The target is a cold-shock DNA-binding family protein from Actinomycetes. Its site spans two surfaces: strands and loops bearing exposed aromatic and charged side chains, and a largely hydrophobic helical region. The binder is a 77-residue minibinder with two helices joined by a loop.

Target sequence: MVHVGKIARFDEVRGYGFITPDEGGPDVFVHVNDLNDDKTLITTGTSVEYELIDGERGLKAFDVSVIGDRAPAAGGGRVHPSDDEVLCDVLTTTELRIELTELILDTVPELSGAHLVRLRESLLTFARKHGWSED

Starting binder: SMTNEEIWERLDREYEETEAELIDMLREDFGANAEDPELRLSDEQILRIADAAMRFFAPFDPSKTLEEIAAEEAANQ

Predicted starting complex, target first:
Amino acid sequence: MVHVGKIARFDEVRGYGFITPDEGGPDVFVHVNDLNDDKTLITTGTSVEYELIDGERGLKAFDVSVIGDRAPAAGGGRVHPSDDEVLCDVLTTTELRIELTELILDTVPELSGAHLVRLRESLLTFARKHGWSED
Amino acid sequence: SMTNEEIWERLDREYEETEAELIDMLREDFGANAEDPELRLSDEQILRIADAAMRFFAPFDPSKTLEEIAAEEAANQ
Repeated sequence: MVHVGKIARFDEVRGYGFITPDEGGPDVFVHVNDLNDDKTLITTGTSVEYELIDGERGLKAFDVSVIGDRAPAAGGGRVHPSDDEVLCDVLTTTELRIELTELILDTVPELSGAHLVRLRESLLTFARKHGWSED
Repeated sequence: SMTNEEIWERLDREYEETEAELIDMLREDFGANAEDPELRLSDEQILRIADAAMRFFAPFDPSKTLEEIAAEEAANQ
């Protein structure tokens, strides 16, 4: 069933926010990965249509599309969001090393290879401490 | 139960605390007093790296953080 609501707040850096349902009820969590539109179209008060999943931690939106003047009409109803089969929100150590290498080169390209290797290991250690990587 | 504004304030605080922790680690490993002078980075480089790394990690689903907040509230009072 498709619902309609308005973005209450969306944090572009962290990639999540909440939708206030037009029909009332508690706010619904939305993640940037569940948006069908460019996140730059999302501001407080943006009207969206979405589908609900009632998770144990609260309501979660999926298949979220902007409606109204700012976006063309999305296609009809969506019944094939990314299922929660396997979401790879956490990278393996190998994948994380590759991403950190590119991040360092993009951010501080003047570093030596010795700097890169040591900095990458420090960032990897930090990610493991916070549970952001799999072994 | 917490309001959306209270949840956002807690998530903002956790982001800032995590970033501060990352900066502290980088300063210890690569700052002006780091043991290996050849591996030293300027504080400006450290802050740029920390910002980039936090932005790389930030798209994580906050569900674990919200779960931890709820558990802390139950345990504390």

Every structure and outcome here is a computer prediction, not a measurement. Mutations always refer to the binder, and each round is made on, and compared with, the best design so far.

## Round 1

Q: What does D29Q/F30Y/R40K do?

A: It is predicted to be neutral, so the starting design stays. Gln29 keeps the hydrogen bond to target Ser122, and Lys40 remains peripheral. Tyr30 still lies against target Arg118, Leu119 and Ser122, adding hydrogen bonds without apparent benefit.

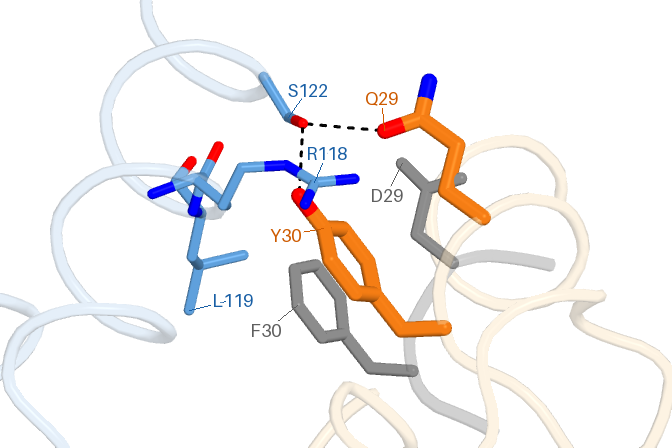
F30Y/D29Q near target Arg118, Leu119 and Ser122, with old side chains gray, new ones orange and target residues blue. Throughout, dashed lines are the polar contacts of just the one model drawn; the discussion ignores those that don't recur across predictions.

## Round 2

Q: How does L11F/L39F/D61Q fare?

A: It is a better predicted binder, and all three mutations carry forward. As the pose shifts, position 11 moves from target Tyr16 to Phe18 and Phe29, plausibly a good match of aromatic rings. Phe39 keeps the leucine's partners, while Gln61 gives up a salt bridge to target Lys60.

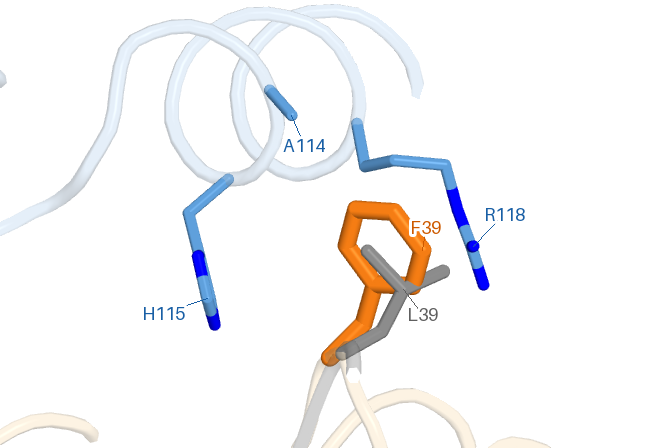
L39F beside target Ala114, His115 and Arg118.

## Round 3

Q: What about Q45R/I49Y/F60Q, all in the second helix?

A: It scores far below the best design so far. Arg45 gains a salt bridge to target Glu110, but binder Arg48 loses its own. The bulkier Tyr49 reaches new neighbors yet leaves target Leu123. Gln60 abandons target Val90, Leu91 and Trp132, a hydrophobic patch likely ill suited to an amide.

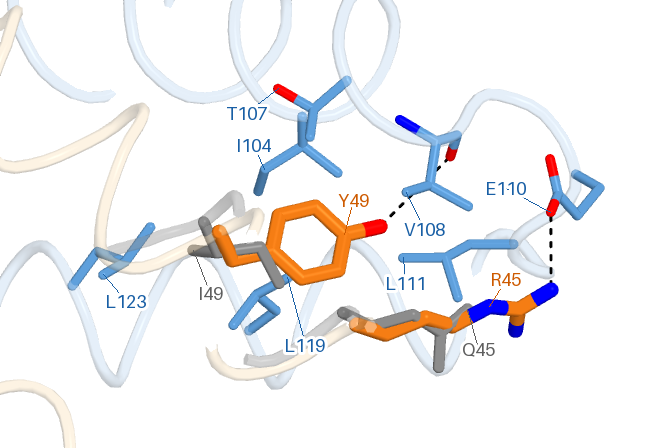
I49Y/Q45R among target Val108, Glu110, Leu119 and Leu123.

## Round 4

Q: Does L22F/A58N/P59T help or hurt?

A: It is expected to hurt. Phe22 adds target Leu123 to its Phe126 contact, and Asn58 gains hydrogen bonds, but Thr59 loses the proline's contact with target His31. The pose shifts and the first helix loses hydrogen bonds to target Asp27, which may outweigh the gains.

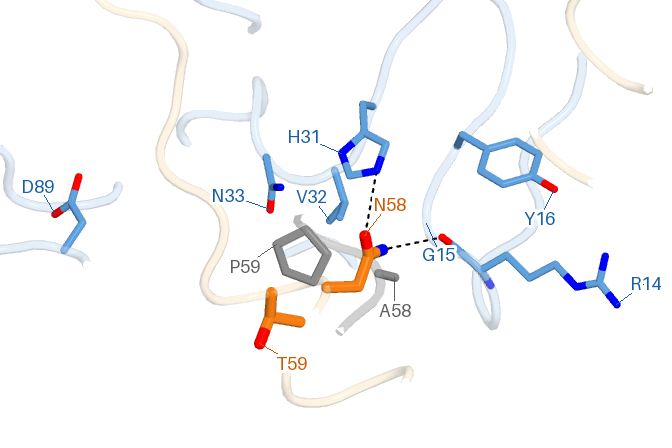
P59T/A58N near target Arg14, His31 and Asn33.

## Round 5

Q: What comes of W8R/D51T?

A: The pair is predicted to be beneficial and is kept. Arg8 covers less surface than tryptophan but stays against target Phe18 and turns a hydrogen bond with target Asp27 into a salt bridge. Thr51 removes a negative charge and only grazes target Val13. Either could be responsible.

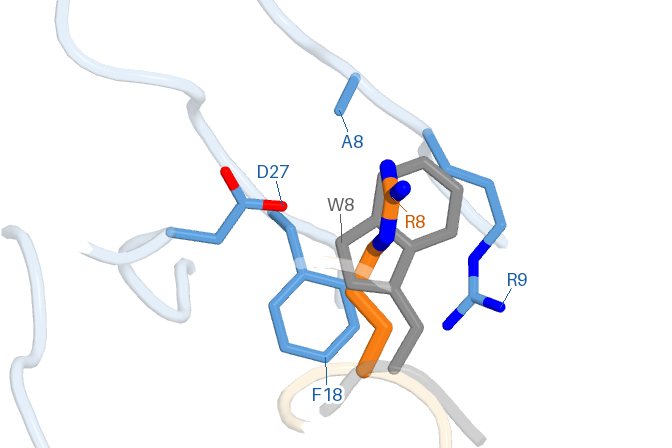
W8R with target Ala8, Arg9, Phe18 and Asp27.

## Round 6

Q: How does E21S/P62M/A70E compare?

A: It scores level with the best design so far and is set aside. Met62 reaches target Phe18 and Phe29, which proline did not. Ser21 is too short to keep the glutamate's links to target Lys129 and His130, so gain and loss may cancel. Glu70 finds no lasting partner.

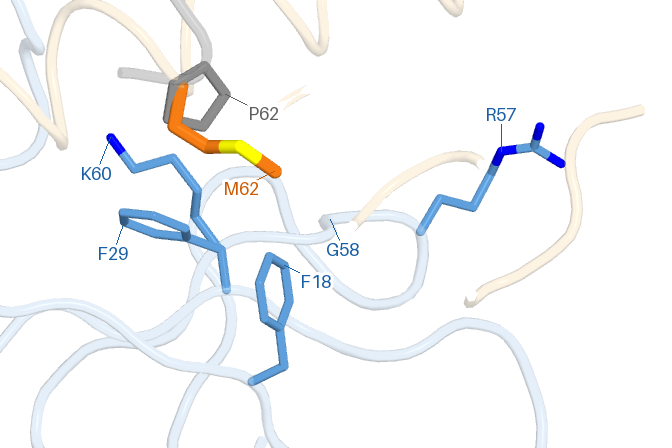
P62M near target Phe18, Phe29 and Arg57.

## Round 7

Q: And D29N/P62M/E67R?

A: This is predicted to be neutral and is not kept. Met62 again meets the two target phenylalanines, while Asn29 drops the hydrogen bond to target Ser122, perhaps offsetting that. Position 67 has no stable contact with either charge.

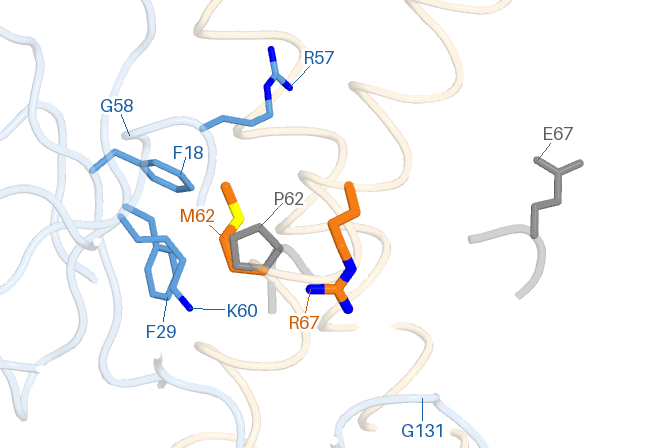
P62M/E67R with target Phe18, Phe29, Arg57 and Lys60.

## Round 8

Q: What follows from R8W/D12E/F60E?

A: The result is a poorer predicted binder. Trp8 forfeits the salt bridge to target Asp27. Glu12 still pairs with target Arg9 but no longer with Arg14 or Tyr16. Glu60 leaves target Leu91 and brings charge to a hydrophobic patch. Each is a plausible cost.

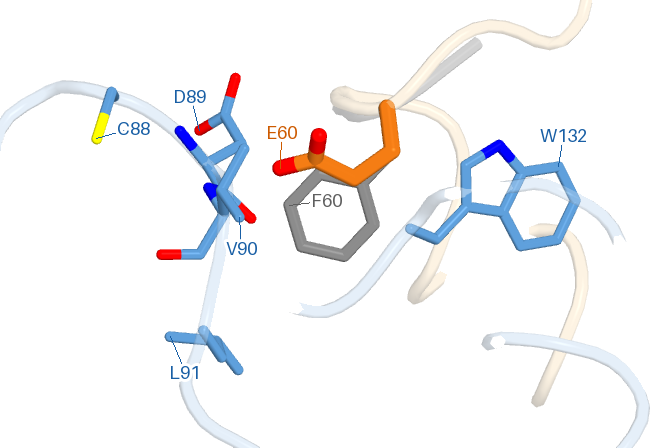
F60E beside target Asp89, Leu91 and Trp132.

## Round 9

Q: Where does R8H/R48H/T65K land?

A: It scores about the same, and the best design so far stands. His8 retains target Phe18 and hydrogen-bonds to Asp27. His48 touches target Thr107 but loses the salt bridge to Glu110, and Lys65 stays unengaged. Neither arginine's salt bridge seems indispensable.

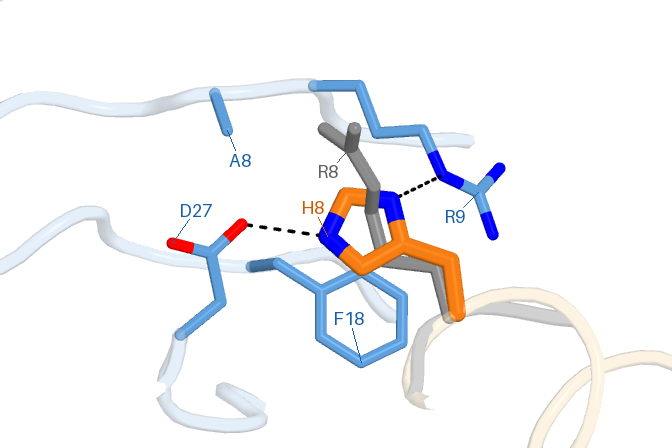
R8H near target Arg9, Phe18 and Asp27.

## Round 10

Q: What happens with F11G/T65A?

A: These mutations are expected to hurt. Glycine removes the ring resting on target Phe18 and Phe29, and the pose shifts. Position 65 has no stable contact before or after, so the likelier cause is Gly11, which also tends to destabilize a helix.

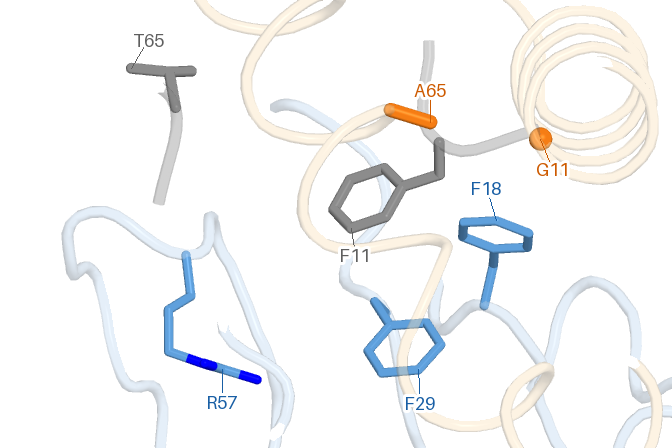
F11G/T65A with target Phe18, Phe29 and Arg57.

## Round 11

Q: What is the effect of A20Q/P62M?

A: It scores above the best design so far and replaces it. Met62 lays its flexible hydrophobic side chain on target Phe18 and Phe29, and binder Phe11 adds target Tyr16. Gln20 makes no lasting contact. That suggests methionine matters, though it is never tested alone and gave no net gain with other partners.

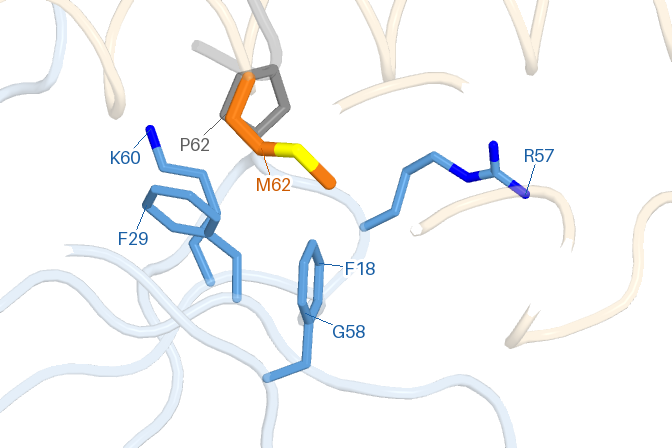
P62M beside target Phe18, Phe29 and Arg57.

## Round 12

Q: Does R8V/F60Y change the picture?

A: It is predicted to be neutral and is not adopted. Val8 keeps target Phe18, losing both the attraction to Asp27 and a likely repulsion from Arg9. Tyr60 preserves an aromatic ring against target Val90, Leu91 and Trp132.

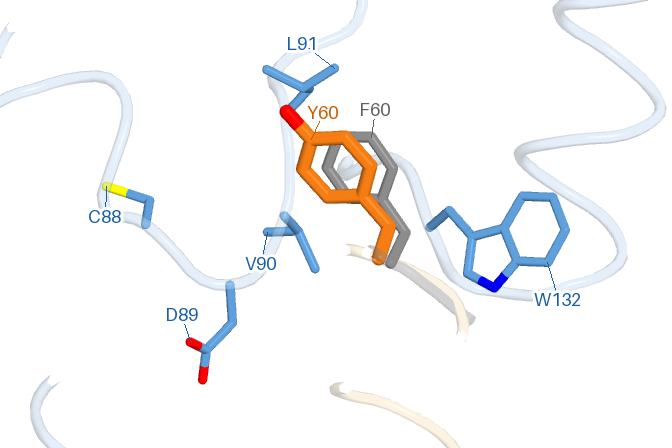
F60Y with target Val90, Leu91 and Trp132.

## Round 13

Q: How does N4Q/F11L/F39H do?

A: It is a poorer predicted binder. Gln4 trades hydrogen bonds with target Asp27 for one to the backbone of Gly25. Leu11 holds target Phe18 but loses Tyr16 and Phe29, suggesting that leucine cannot span this aromatic surface. His39 keeps the phenylalanine's neighbors.

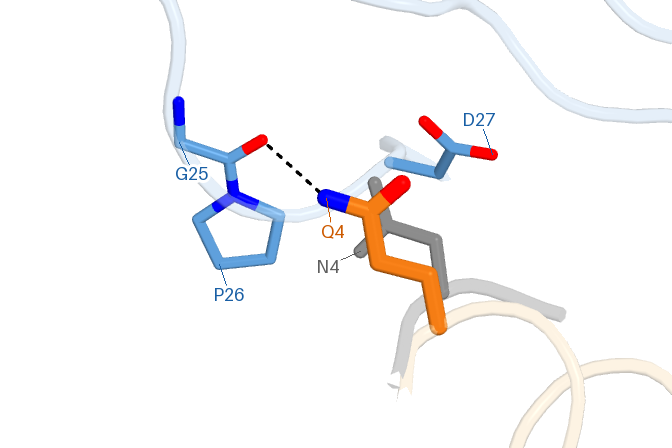
N4Q near target Gly25, Pro26 and Asp27.

## Round 14

Q: What does D12L/F60M bring?

A: It is predicted to be strongly deleterious. Leu12 gains packing but cannot replace the aspartate's salt bridges to target Arg9 and Arg14 or its hydrogen bond to Tyr16. Met60 retains target Leu91 and Trp132 but loses Asp89 and Val90. Binder Asn4 also loses its hydrogen bonds to target Asp27, so the damage may have several sources.

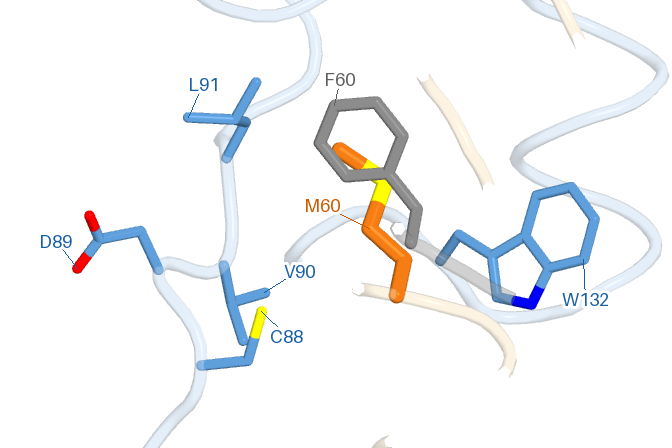
F60M beside target Val90, Leu91 and Trp132.

## Round 15

Q: What about the adjacent pair R55F/F56D?

A: It scores below the best design so far. Phe55 removes a positive charge near target Lys39 and adds contacts with Val13 and Val32. Of Phe56's partners, target Leu96, Glu99, Leu100 and Leu103, Asp56 keeps only the last. A carboxylate probably suits that leucine-rich surface poorly.

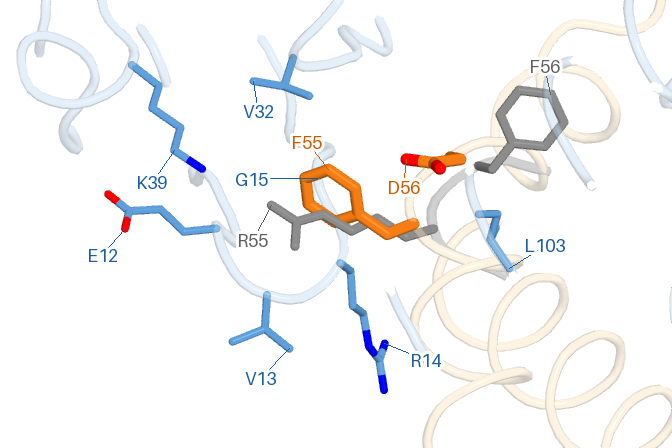
R55F/F56D with target Val13, Arg14, Val32, Lys39 and Leu103.

## Round 16

Q: How does N4Y/T18M/A58Y turn out?

A: It is expected to hurt. Tyr4 sits by target His31, away from the asparagine's hydrogen bonds with Asp27. Met18 exchanges target Phe126 for His130, and Tyr58 finds no stable partner. Binder Phe11 loses target Tyr16 and Phe18, suggesting a disturbed fit along the strands.

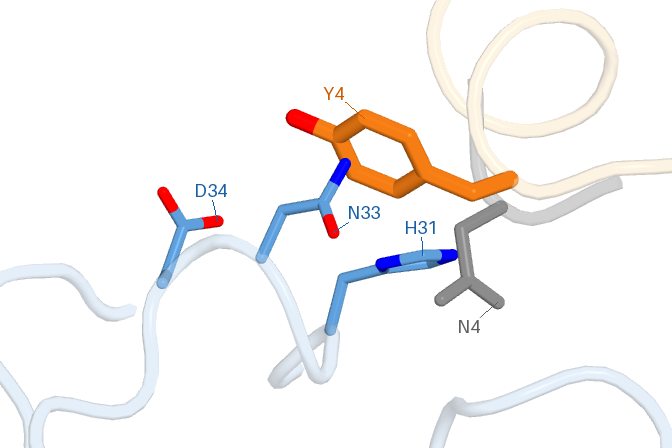
N4Y near target His31, Asn33 and Asp34, with the old binder overlaid on the new pose.

## Round 17

Q: What does R8Y/F60L do?

A: The pair is predicted to be deleterious. Tyr8 replaces the salt bridge to target Asp27 with a hydrogen bond, and binder Phe11 loses target Phe18. Leu60 keeps all the phenylalanine's packing partners, so contacts alone do not show whether losing that ring matters.

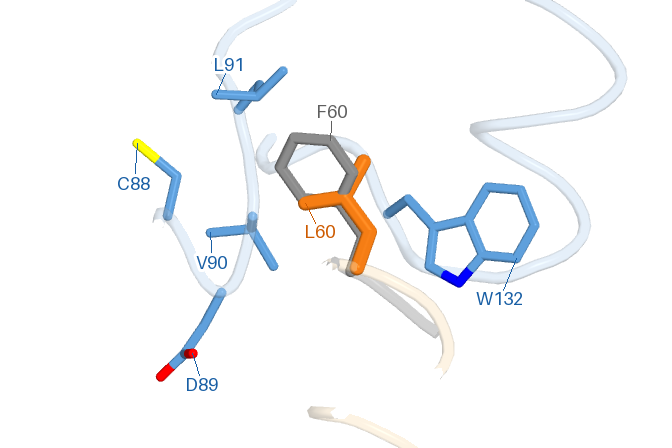
F60L with target Asp89, Val90, Leu91 and Trp132.

## Round 18

Q: How does F56Y/F57I compare?

A: It is a poorer predicted binder. Tyr56 loses target Leu100, while the smaller Ile57 loses Leu100 and Ala127, retaining only Trp132. The two phenylalanines appear to fill this hydrophobic surface more completely.

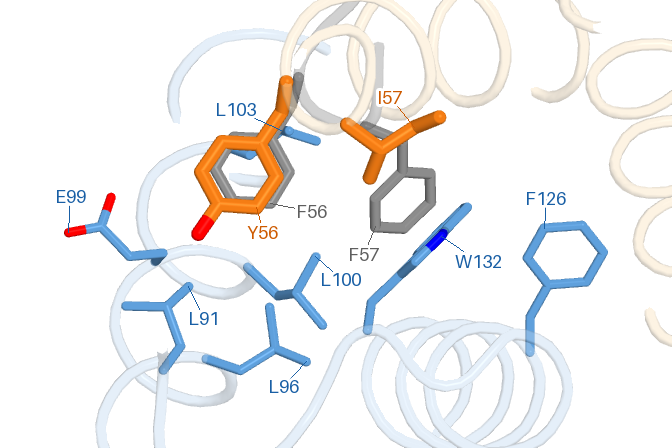
F56Y/F57I among target Leu96, Leu100, Leu103 and Trp132.

## Round 19

Q: What comes of N4H/F39H?

A: It scores level with the best design so far, which stays. His4 touches target Pro26 and Asp27 without the asparagine's hydrogen bonds, and His39 keeps target Ala114, His115 and Arg118. With both changes tolerated, Leu11 becomes the leading suspect in round 13.

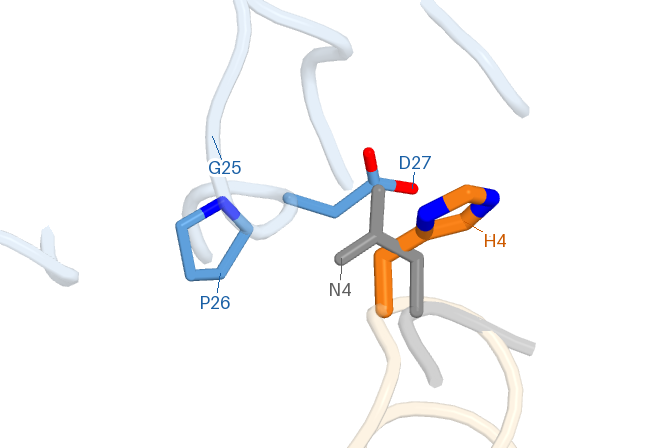
N4H beside target Gly25, Pro26 and Asp27.

## What the target wants

The overall best design comes from round 11 and carries W8R/L11F/A20Q/L39F/D51T/D61Q/P62M. It scores far above the start, with a confidently predicted interface.

Final binder: SMTNEEIRERFDREYEETEQELIDMLREDFGANAEDPEFRLSDEQILRIATAAMRFFAPFQMSKTLEEIAAEEAANQ

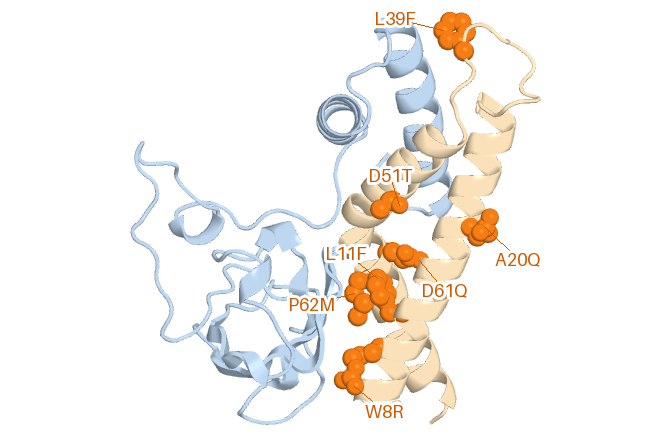
The final complex, target pale blue and binder pale orange, with side chains that differ from the start as orange spheres.

The predictions favor hydrophobic coverage of both surfaces, although mutations were always tested in groups. On the strands, binder Phe11 and Met62 cover target Phe18 and Phe29, and binder Asp12 pairs with target Arg9 and Arg14. Across the helical region and nearby loops, the favored arrangement has binder Phe56 and Phe57 against target Leu100, Ile49 against Leu119 and Leu123, and phenylalanine or tyrosine at 60 against Val90, Leu91 and Trp132.

Some binder positions look more forgiving: 8 accepts arginine, histidine or valine, 4 asparagine or histidine, and 39 phenylalanine or histidine. The predictions argue against shrinking Phe11, replacing Asp12, putting large aromatics at 8, removing the ring at 60, or placing charge against the target's leucines.